A tyrosine on a loop, just past the end of a β-strand, is the landmark of this site on a fibronectin type-III domain-containing protein from Marinifilum. The binder is an antibody Fv. Every structure and outcome here comes from computer prediction, with no experiment behind it.

Target sequence: MKNHWTIISKYMLLILMVCNFSSCDNDDTKELEVEIILNKVSYLEFYDSERYQFSWDVESEEHHDFKYSLLLGTTGDNLEVKAKNLEQKYYDVKELEVGTTYYWQVEVIHRGITKKSHISVYKVYDVNDNSLR

Starting Fv: VH: EVQLVESGGGLVQPGGSLRLSCAASGFTFSDYVIHWVRQAPGKGLEWVARIIPSDGSTNYADSVKGRFTISADTSKNTAYLQMNSLRAEDTAVYYCARSDYDSLYLKLDYWGQGTLVTVSS VL: DIQMTQSPSSLSASVGDRVTITCRASQDINYYLAWYQQKPGKAPKLLIYSADTLESGVPSRFSGSGSGTDFTLTISSLQPEDFATYYCQQVNRKLWTFGQGTKVEIK

Structure prediction before any mutation:
């Protein structure tokens, strides 16, 4: 099993090699080098109110202060910004319609350059309805 | 230093009433939710009720709903459990405990030492 | 209501043993689960929240794992002060519920 320093060194070397080939003034600056991982939507009865927590992780070889946007919609081709300029890797939505399928996506933003995740799906079930299990 | 101190326990006959108190100190009372949890002799823990002192909202376990009333006096940093129509199965040590209202890290992070209620003829 | 079932109900172990306690929820509770320790005559003490996060001041020999419906509390090397009863608790639905408890006794 490789240690953390060995893994980090490999990725740091790869990044340096890409930049050190000089004339890196082309398409490499148009897309963030990150992997966006969408987590399972977390349902919670927060005391006497509902919360649907959308959360994600971002893997990057370099440490950055990313900003995030959550996009949400009821169709896969028409997602709207639900929250923007997020500093945390989660956002709680208080009300979703039971029986509705939601499509969602995260956009990572750094220095005006963005990258969108894949689109994930969440169907809202009535947690007290055993017929939907 | 966080403290939760229960009082008001004792011996009562079936059908009787008692009022328990939970005096809180060492934290901002309105930032927390106050819970009552009970434990019958030799048995496990049973969540009973909670109150959010900042807005007064409450929830109760089905076993006590309609018989017990939780309340809070924020000027005294104290929560109360009014127990009416008591039954033998309500015999237990009653603990008060807290959870952070402004945190999604839901947990009972501090507990009092409990007060004993005995319901017996 | 969500039923929480612990296994085993009791176990006997020696100092230094690895102890594993399981907790099963009747419905998916994601990671909204806490573990408590209770010694005789004392109030319960929080050990773990959010299924796997150790409460401040709790020894690192305690760990939690699981999500959804199946959860585990592990004590990597049992110490004399760890002989106690352990409870899981779901906090995902508003009517919070405890497991029935697991008593860890001296062998």
């Amino acid at each position: 099993m490789k240690n953390h320093w060995t893994i980090i060194s490999k990725y740091m070397l790869l990044i340096l090699m890409v930049c050190n080939f000089s004339s890196c003034d082309n398409d490499d600056t148009k897309e963030l080098e990150v992997e966006i991982i969408l987590n399972k939507v977390s349902y919670l009865e927060f005391y006497d109110s509902e919360r649907y927590q959308f959360s994600w992780d971002v893997e990057s070889e370099e440490h950055h202060d990313f900003k995030y946007s959550l996009l949400l919609g009821t169709t896969g081709d028409n997602l709207e910004v639900k929250a923007k300029n997020l500093e945390q890797k989660y956002y709680d939505v208080k009300e979703l319609e039971v029986g509705t399928t939601y499509y969602w996506q995260v956009e990572v933003i750094h220095r005006g350059i963005t990258k969108k995740s894949h689109i994930s799906v969440y169907k809202v079930y009535d947690v007290n309805d055993n017929s939907l299990r | 230093e966080v403290q939760l101190v229960e009082s008001g326990g004792g011996l009562v006959q079936p059908g009787g009433s008692l009022r328990l108190s939970c005096a809180a100190s060492g934290f901002t009372f309105s930032d927390y939710v106050i819970h009552w949890v009970r434990q019958a002799p030799g048995k496990g823990l049973e969540w009973v009720a909670r109150i959010i002192p900042s807005d007064g909202s409450t929830n109760y376990a089905d076993s006590v709903k309609g018989r017990f009333t939780i309340s809070a006096d924020t000027s005294k940093n104290t929560a109360y459990l009014q127990m009416n129509s008591l039954r033998a199965e309500d015999t237990a040590v009653y603990y008060c405990a807290r959870s952070d209202y402004d945190s999604l890290y839901l947990k009972l992070d501090y507990w009092g030492q409990g007060t004993l209620v005995t319901v017996s003829s | 209501d969500i039923q929480m079932t612990q296994s085993p109900s009791s176990l006997s172990a020696s100092v230094g043993d690895r102890v594993t306690i399981t907790c099963r929820a009747s419905q998916d509770i994601n990671y909204y689960l806490a573990w408590y320790q209770q010694k005789p005559g004392k109030a319960p003490k929080l050990l773990i929240y959010s299924a796997d996060t150790l409460e401040s001041g709790v020894p690192s020999r305690f760990s939690g794992s699981g999500s959804g419906t199946d959860f585990t509390l592990t004590i990597s090397s049992l110490q004399p002060e760890d002989f106690a009863t352990y409870y899981c608790q779901q906090v995902n639905r508003k009517l919070w519920t405890f497991g029935q408890g697991t008593k860890v006794e001296i062998k």

Numbering runs sequentially along each chain. Binder residues carry VH or VL, and all others belong to the target. The landmark, Tyr47, starts out surrounded by the three VH CDRs and VL Trp96, while the VL loops follow the stretch from Lys40 to Glu45. Each step is compared with the parent, the best design so far.

On this prediction, VH R50E together with VL R93Q would make binding much weaker. In the parent, VH Arg50 packs on Tyr47 and VL Arg93 on Tyr43 and Glu45. The variant cannot be placed reliably on the target. Removing positive charge near Glu45 and Asp48 may be responsible, but the two mutations cannot be judged separately.

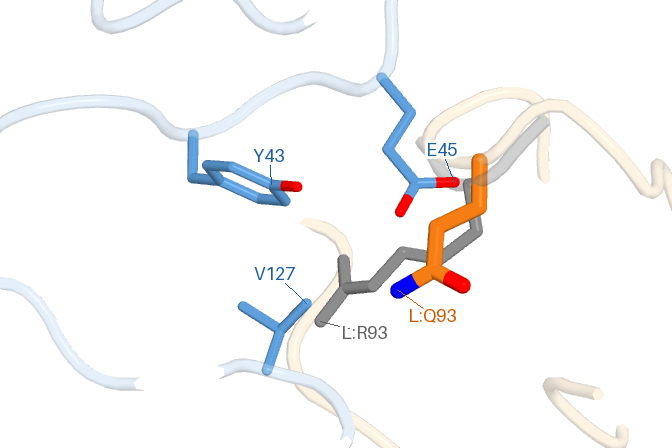
VL R93Q near Tyr43, Glu45 and Val127, with the variant laid onto the parent's pose, the old side chain gray, the new one orange and target residues blue. Throughout, dashed lines are the polar contacts of just the one model drawn; the discussion ignores those that don't recur across predictions.

With VL Y32H, predicted binding goes up. The smaller ring still packs on Leu44, though it gives up the tyrosine's hydrogen bond to Ser42. VH Leu104 leaves Phe46, and VH Ser103 now packs there and hydrogen-bonds to Gln53 and Asp92. The benefit may therefore be indirect, through a better seating of CDR-H3. This variant becomes the parent.

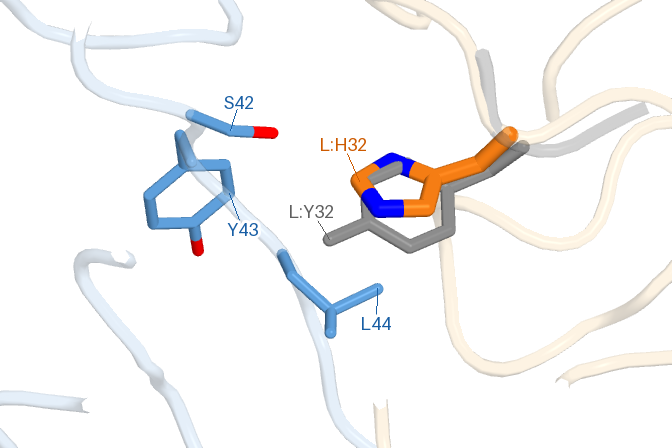
VL Y32H beside Ser42, Tyr43 and Leu44.

The VH L104K variant is predicted to bind the target better. Leucine packs on Tyr90, whereas lysine reaches Gln53 as well, and VH Arg50 gains a salt bridge with Asp48. A long chain with a charged tip plausibly suits this partly polar surface. The mutation is carried forward, despite lost contacts at Leu44 and Ser42.

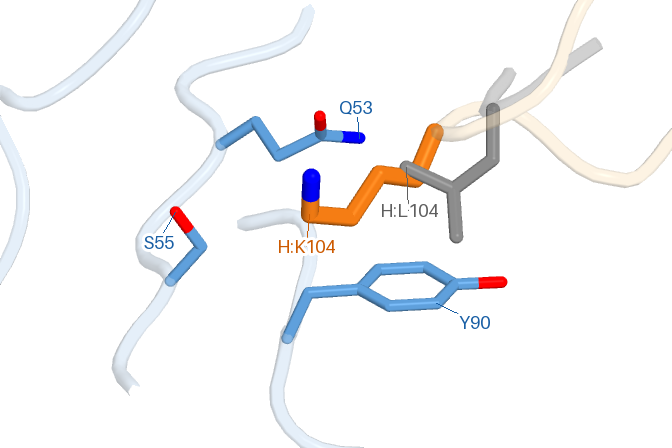
VH L104K with Gln53, Ser55 and Tyr90.

Modelled binding with VH S99W worsens sharply. Serine hydrogen-bonds to Tyr47, while tryptophan packs on Phe46 instead. The backbone hydrogen bond from VH Asp100 to Tyr47 disappears, as do the links from VH Arg50 and VH Ser57 to Asp48. The indole seems too bulky for the space around the tyrosine.

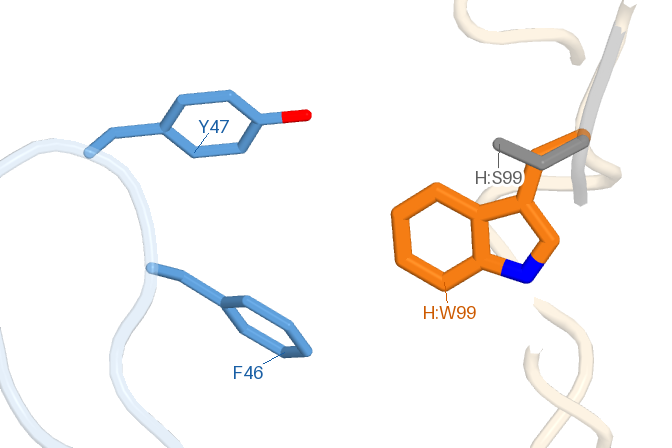
VH S99W near Phe46 and Tyr47, with the parent laid onto the new pose.

For VH Y101M, the computed effect on binding is unfavorable. Methionine packs on Phe46 and Tyr47 just as tyrosine does, although VH Lys104 slips off Gln53. The contacts explain little, but a flat ring may fit two aromatic neighbors better than a flexible chain.

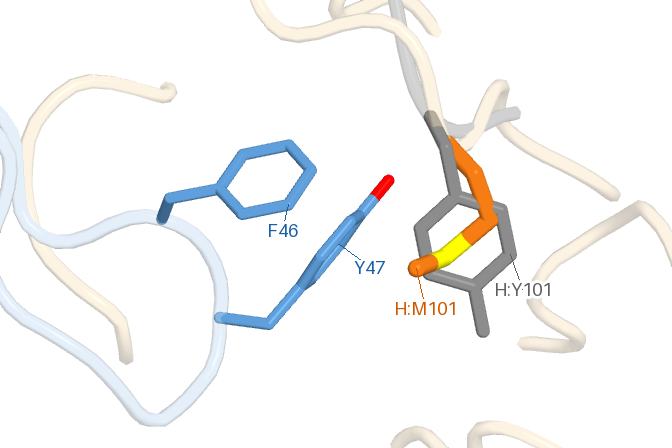
VH Y101M against Phe46 and Tyr47.

The expected effect of VH S57Y on affinity is detrimental. A hydrogen bond to Asp48 gives way to simple packing, and the salt bridge from VH Arg50 is lost. A carboxylate is probably served better by polar partners than by a ring lying against it.

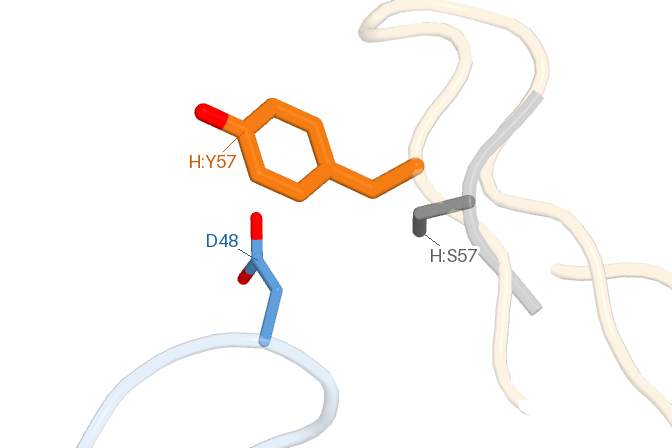
VH S57Y next to Asp48.

On this prediction, VH D102Y would weaken binding greatly. The aspartate hydrogen-bonds to Tyr90, but the tyrosine finds no lasting partner. Its neighbors suffer too: VH Ser103 loses Phe46 and Gln53, and VH Asp100 loses Tyr47. The aspartate may help hold the tip of CDR-H3 in place.

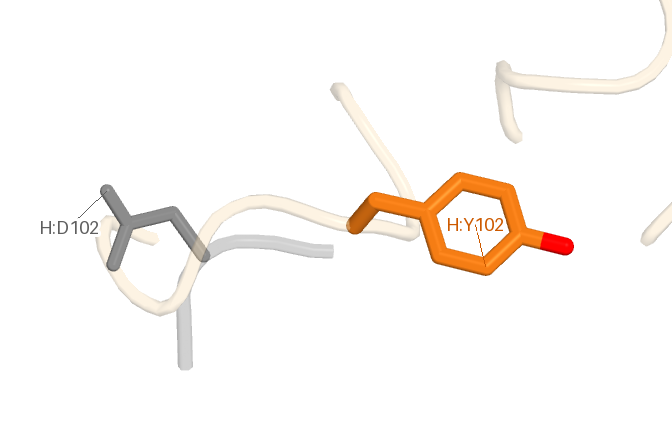
VH D102Y, with the parent laid onto the new pose and no target residue near enough to draw.

With VH L106G and VL V91T together, predicted binding rises. Glycine gives up the leucine's packing on Phe46 and Tyr47, and VL position 91 only grazes Leu44 as either residue. Meanwhile VL Asn30 regains a hydrogen bond to Ser42, and VL His32 packs on that serine. The pair may let CDR-L1 settle closer, though neither mutation can be credited alone. Both pass into the parent.

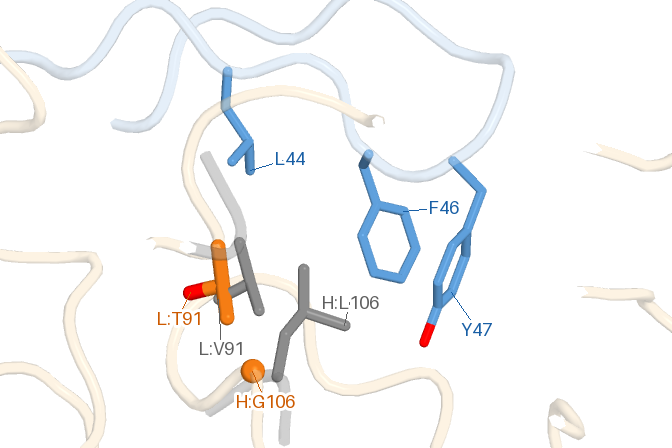
VH L106G and VL V91T with Leu44, Phe46 and Tyr47.

The VH K104S variant is predicted to bind much worse. Lysine in this parent lies across Gln53, Ser55 and Tyr90, and serine trades all that for a hydrogen bond to Asp92. VH Tyr101 also loses Phe46, VH Asp102 loses Tyr90, and the VH Arg50 salt bridge breaks. Polarity without length appears insufficient here.

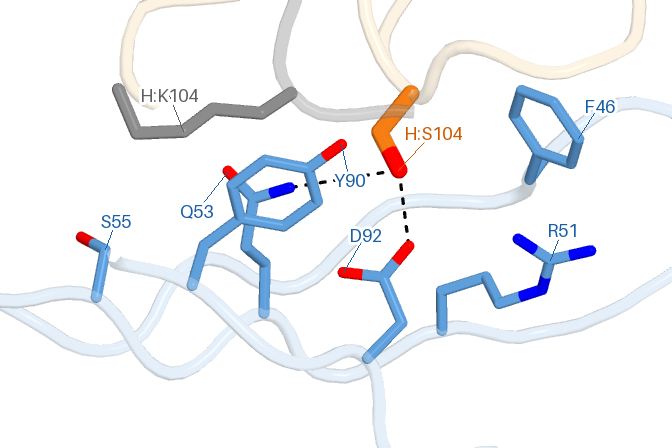
VH K104S among Gln53, Ser55, Tyr90 and Asp92.

Computed binding with VH S103E worsens markedly. Serine packs on Phe46 and hydrogen-bonds to Gln53 and Asp92. Glutamate keeps the packing, bonds to Gln53 through its backbone and even forms a salt bridge with Arg51. However, it puts negative charge close to Asp92, and the repulsion probably outweighs the new pairing.

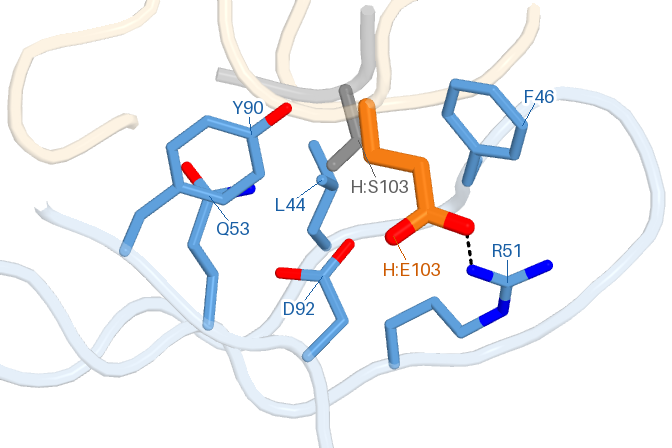
VH S103E among Phe46, Arg51, Gln53 and Asp92.

For VL N92V, the modelled effect on binding is strongly unfavorable. Asparagine hydrogen-bonds to the backbone of Tyr43 and pairs main chain to main chain with Glu45. Valine keeps no stable contact, and the Fv shifts on the target. The side-chain amide, which valine cannot imitate, seems to keep CDR-L3 aligned with this strand.

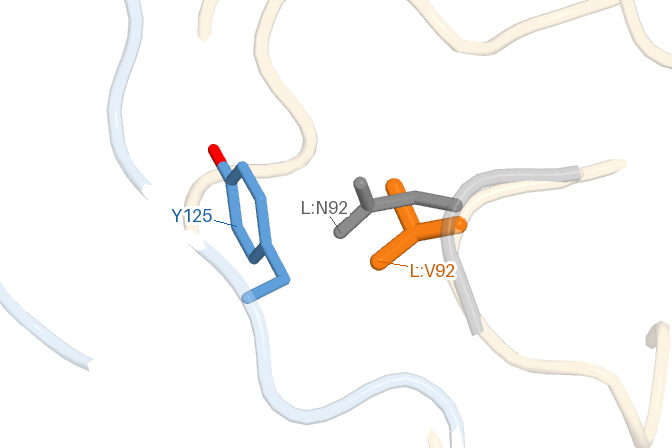
VL N92V near Tyr125, with the parent laid onto the new pose.

The expected effect of VH K104L on affinity is severely detrimental. The restored leucine packs only on Tyr90, abandoning Gln53 and Ser55. VL Lys94 takes over the salt bridge to Asp48 from VH Arg50, and VH Asp100 releases Tyr47. Since both leucine and serine fall short, this position appears to need lysine's reach combined with its charged end.

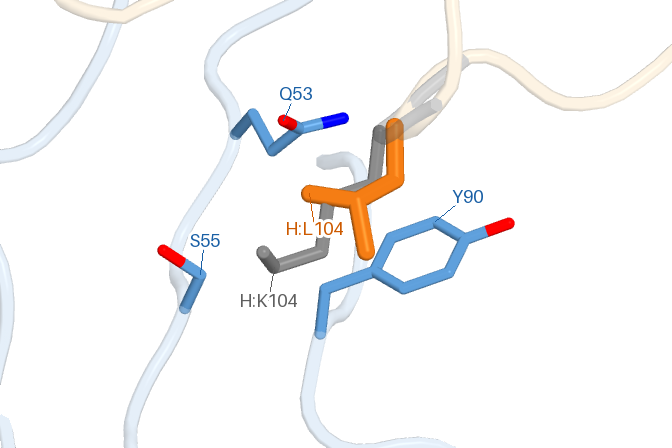
VH K104L with Gln53, Ser55 and Tyr90.

On this prediction, VL R93I would make binding far weaker. Arginine packs on Tyr43 and Glu45, and isoleucine retains only Glu45. The Fv moves, and the backbone of VL Lys94 loses its hydrogen bond to Glu45. A long cationic chain likely suits this aromatic and acidic pair, consistent with the earlier double mutant that also lacked it.

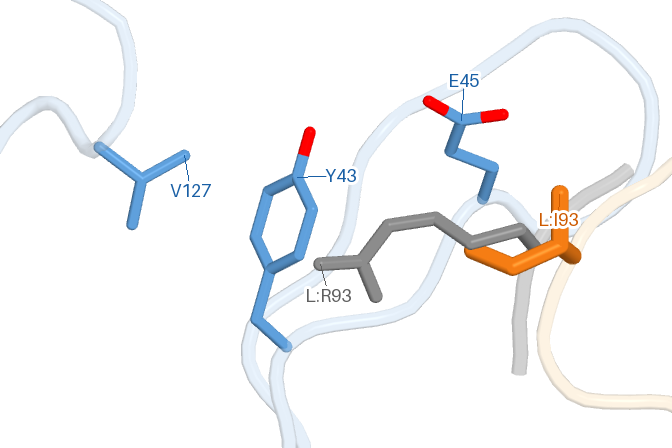
VL R93I near Tyr43, Glu45 and Val127.

With VH S99E, predicted binding drops steeply. Glutamate preserves the hydrogen bond to Tyr47 and adds packing, yet VH Asp100 loses Tyr47, VH Asp102 loses Tyr90 and VH Arg50 loses Asp48. As with tryptophan, a larger residue seems to disturb the surrounding loops, even when it satisfies the tyrosine.

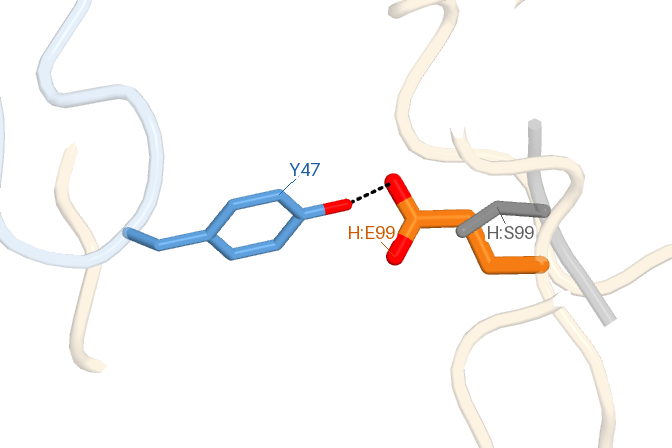
VH S99E beside Tyr47.

The VL N30T variant is predicted to bind about as well as the parent, which stays in place. Threonine keeps the packing on Lys40 and the hydrogen bond to Ser42, and adds packing on Ser42, but drops the bond to the Lys40 backbone. Gains and losses apparently balance. VH Asp100 loses Tyr47 here too, so that loss alone is unlikely to explain the large declines.

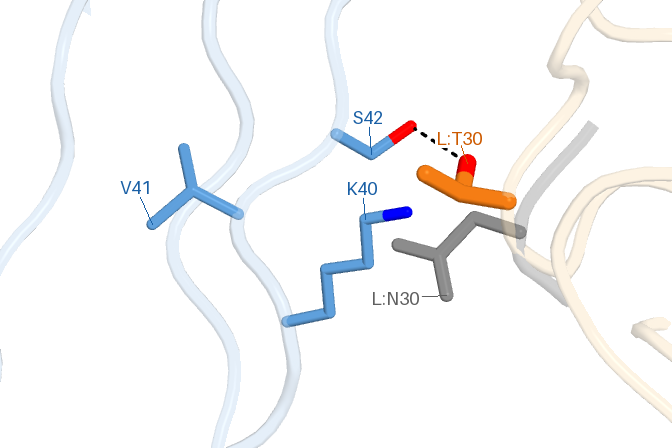
VL N30T along Lys40, Val41 and Ser42.

Modelled binding with VH S103D deteriorates greatly. Aspartate hardly reaches Phe46 and makes neither of serine's hydrogen bonds, to Gln53 or Asp92. The VH Arg50 salt bridge also goes. Both acids fare badly here, which suggests that Asp92 needs a neutral hydrogen-bond donor opposite it.

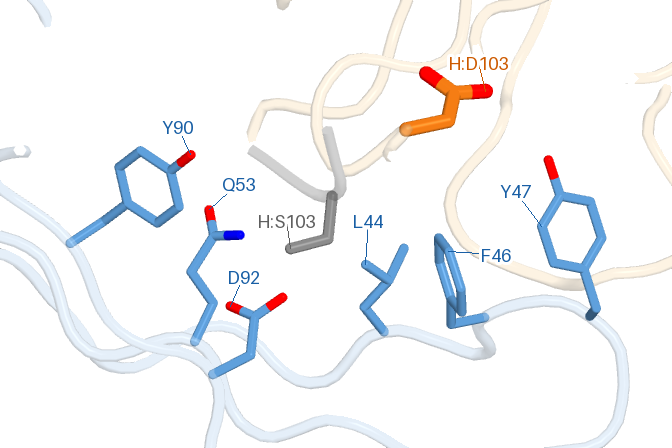
VH S103D near Phe46, Gln53 and Asp92.

For VL Y31N, the computed effect on binding is unfavorable. Tyrosine packs on Gln53 and hydrogen-bonds to Gln53 and Ser55, whereas asparagine holds no persistent contact. VH Lys104 also leaves Ser55. The amide is probably too short to cross the gap that the phenol spans.

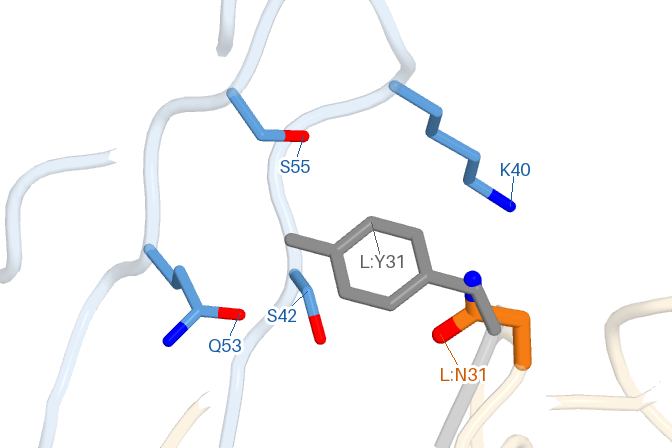
VL Y31N with Lys40, Ser42, Gln53 and Ser55.

The best design overall carries VH L104K, VH L106G, VL Y32H and VL V91T. It is predicted to bind far better than the starting Fv, with a confidently modelled interface.

Final Fv: VH: EVQLVESGGGLVQPGGSLRLSCAASGFTFSDYVIHWVRQAPGKGLEWVARIIPSDGSTNYADSVKGRFTISADTSKNTAYLQMNSLRAEDTAVYYCARSDYDSKYGKLDYWGQGTLVTVSS VL: DIQMTQSPSSLSASVGDRVTITCRASQDINYHLAWYQQKPGKAPKLLIYSADTLESGVPSRFSGSGSGTDFTLTISSLQPEDFATYYCQQTNRKLWTFGQGTKVEIK

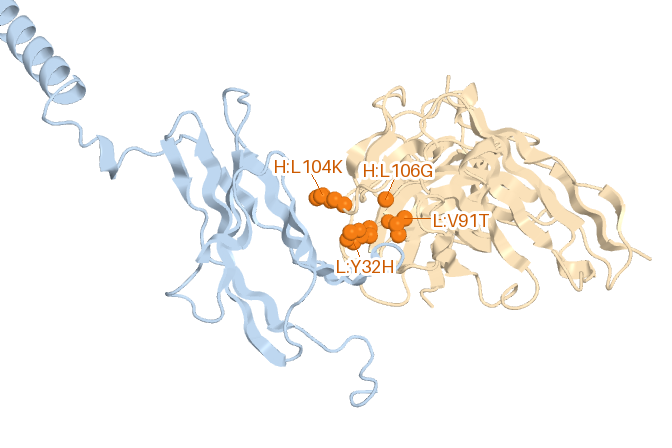
The whole final complex, with the target pale blue, the binder pale orange and side chains that differ from the start as orange spheres.

The predictions favor a binder that encloses Tyr47, with a small hydroxyl at VH 99 and an aromatic ring at VH 101 that also covers Phe46. Neighboring Asp48 is best met by polar partners, notably VH Arg50, whose salt bridge is missing in many of the variants predicted to be weaker. Across Gln53, Ser55, Tyr90 and Asp92, the preferred residues are aspartate at VH 102, neutral serine at VH 103, long cationic lysine at VH 104 and tyrosine at VL 31.

Along the strand from Ser42 to Glu45, the models favor asparagine at VL 92, arginine at VL 93 and histidine over tyrosine at VL 32, while VL 30 accepts either asparagine or threonine. Glycine at VH 106 and threonine at VL 91 are supported only as a pair. The changes to avoid are bulk at VH 57, 99 or 102, acids at VH 103, shorter side chains at VH 104 or VL 31, and branched hydrophobic residues at VL 92 or 93.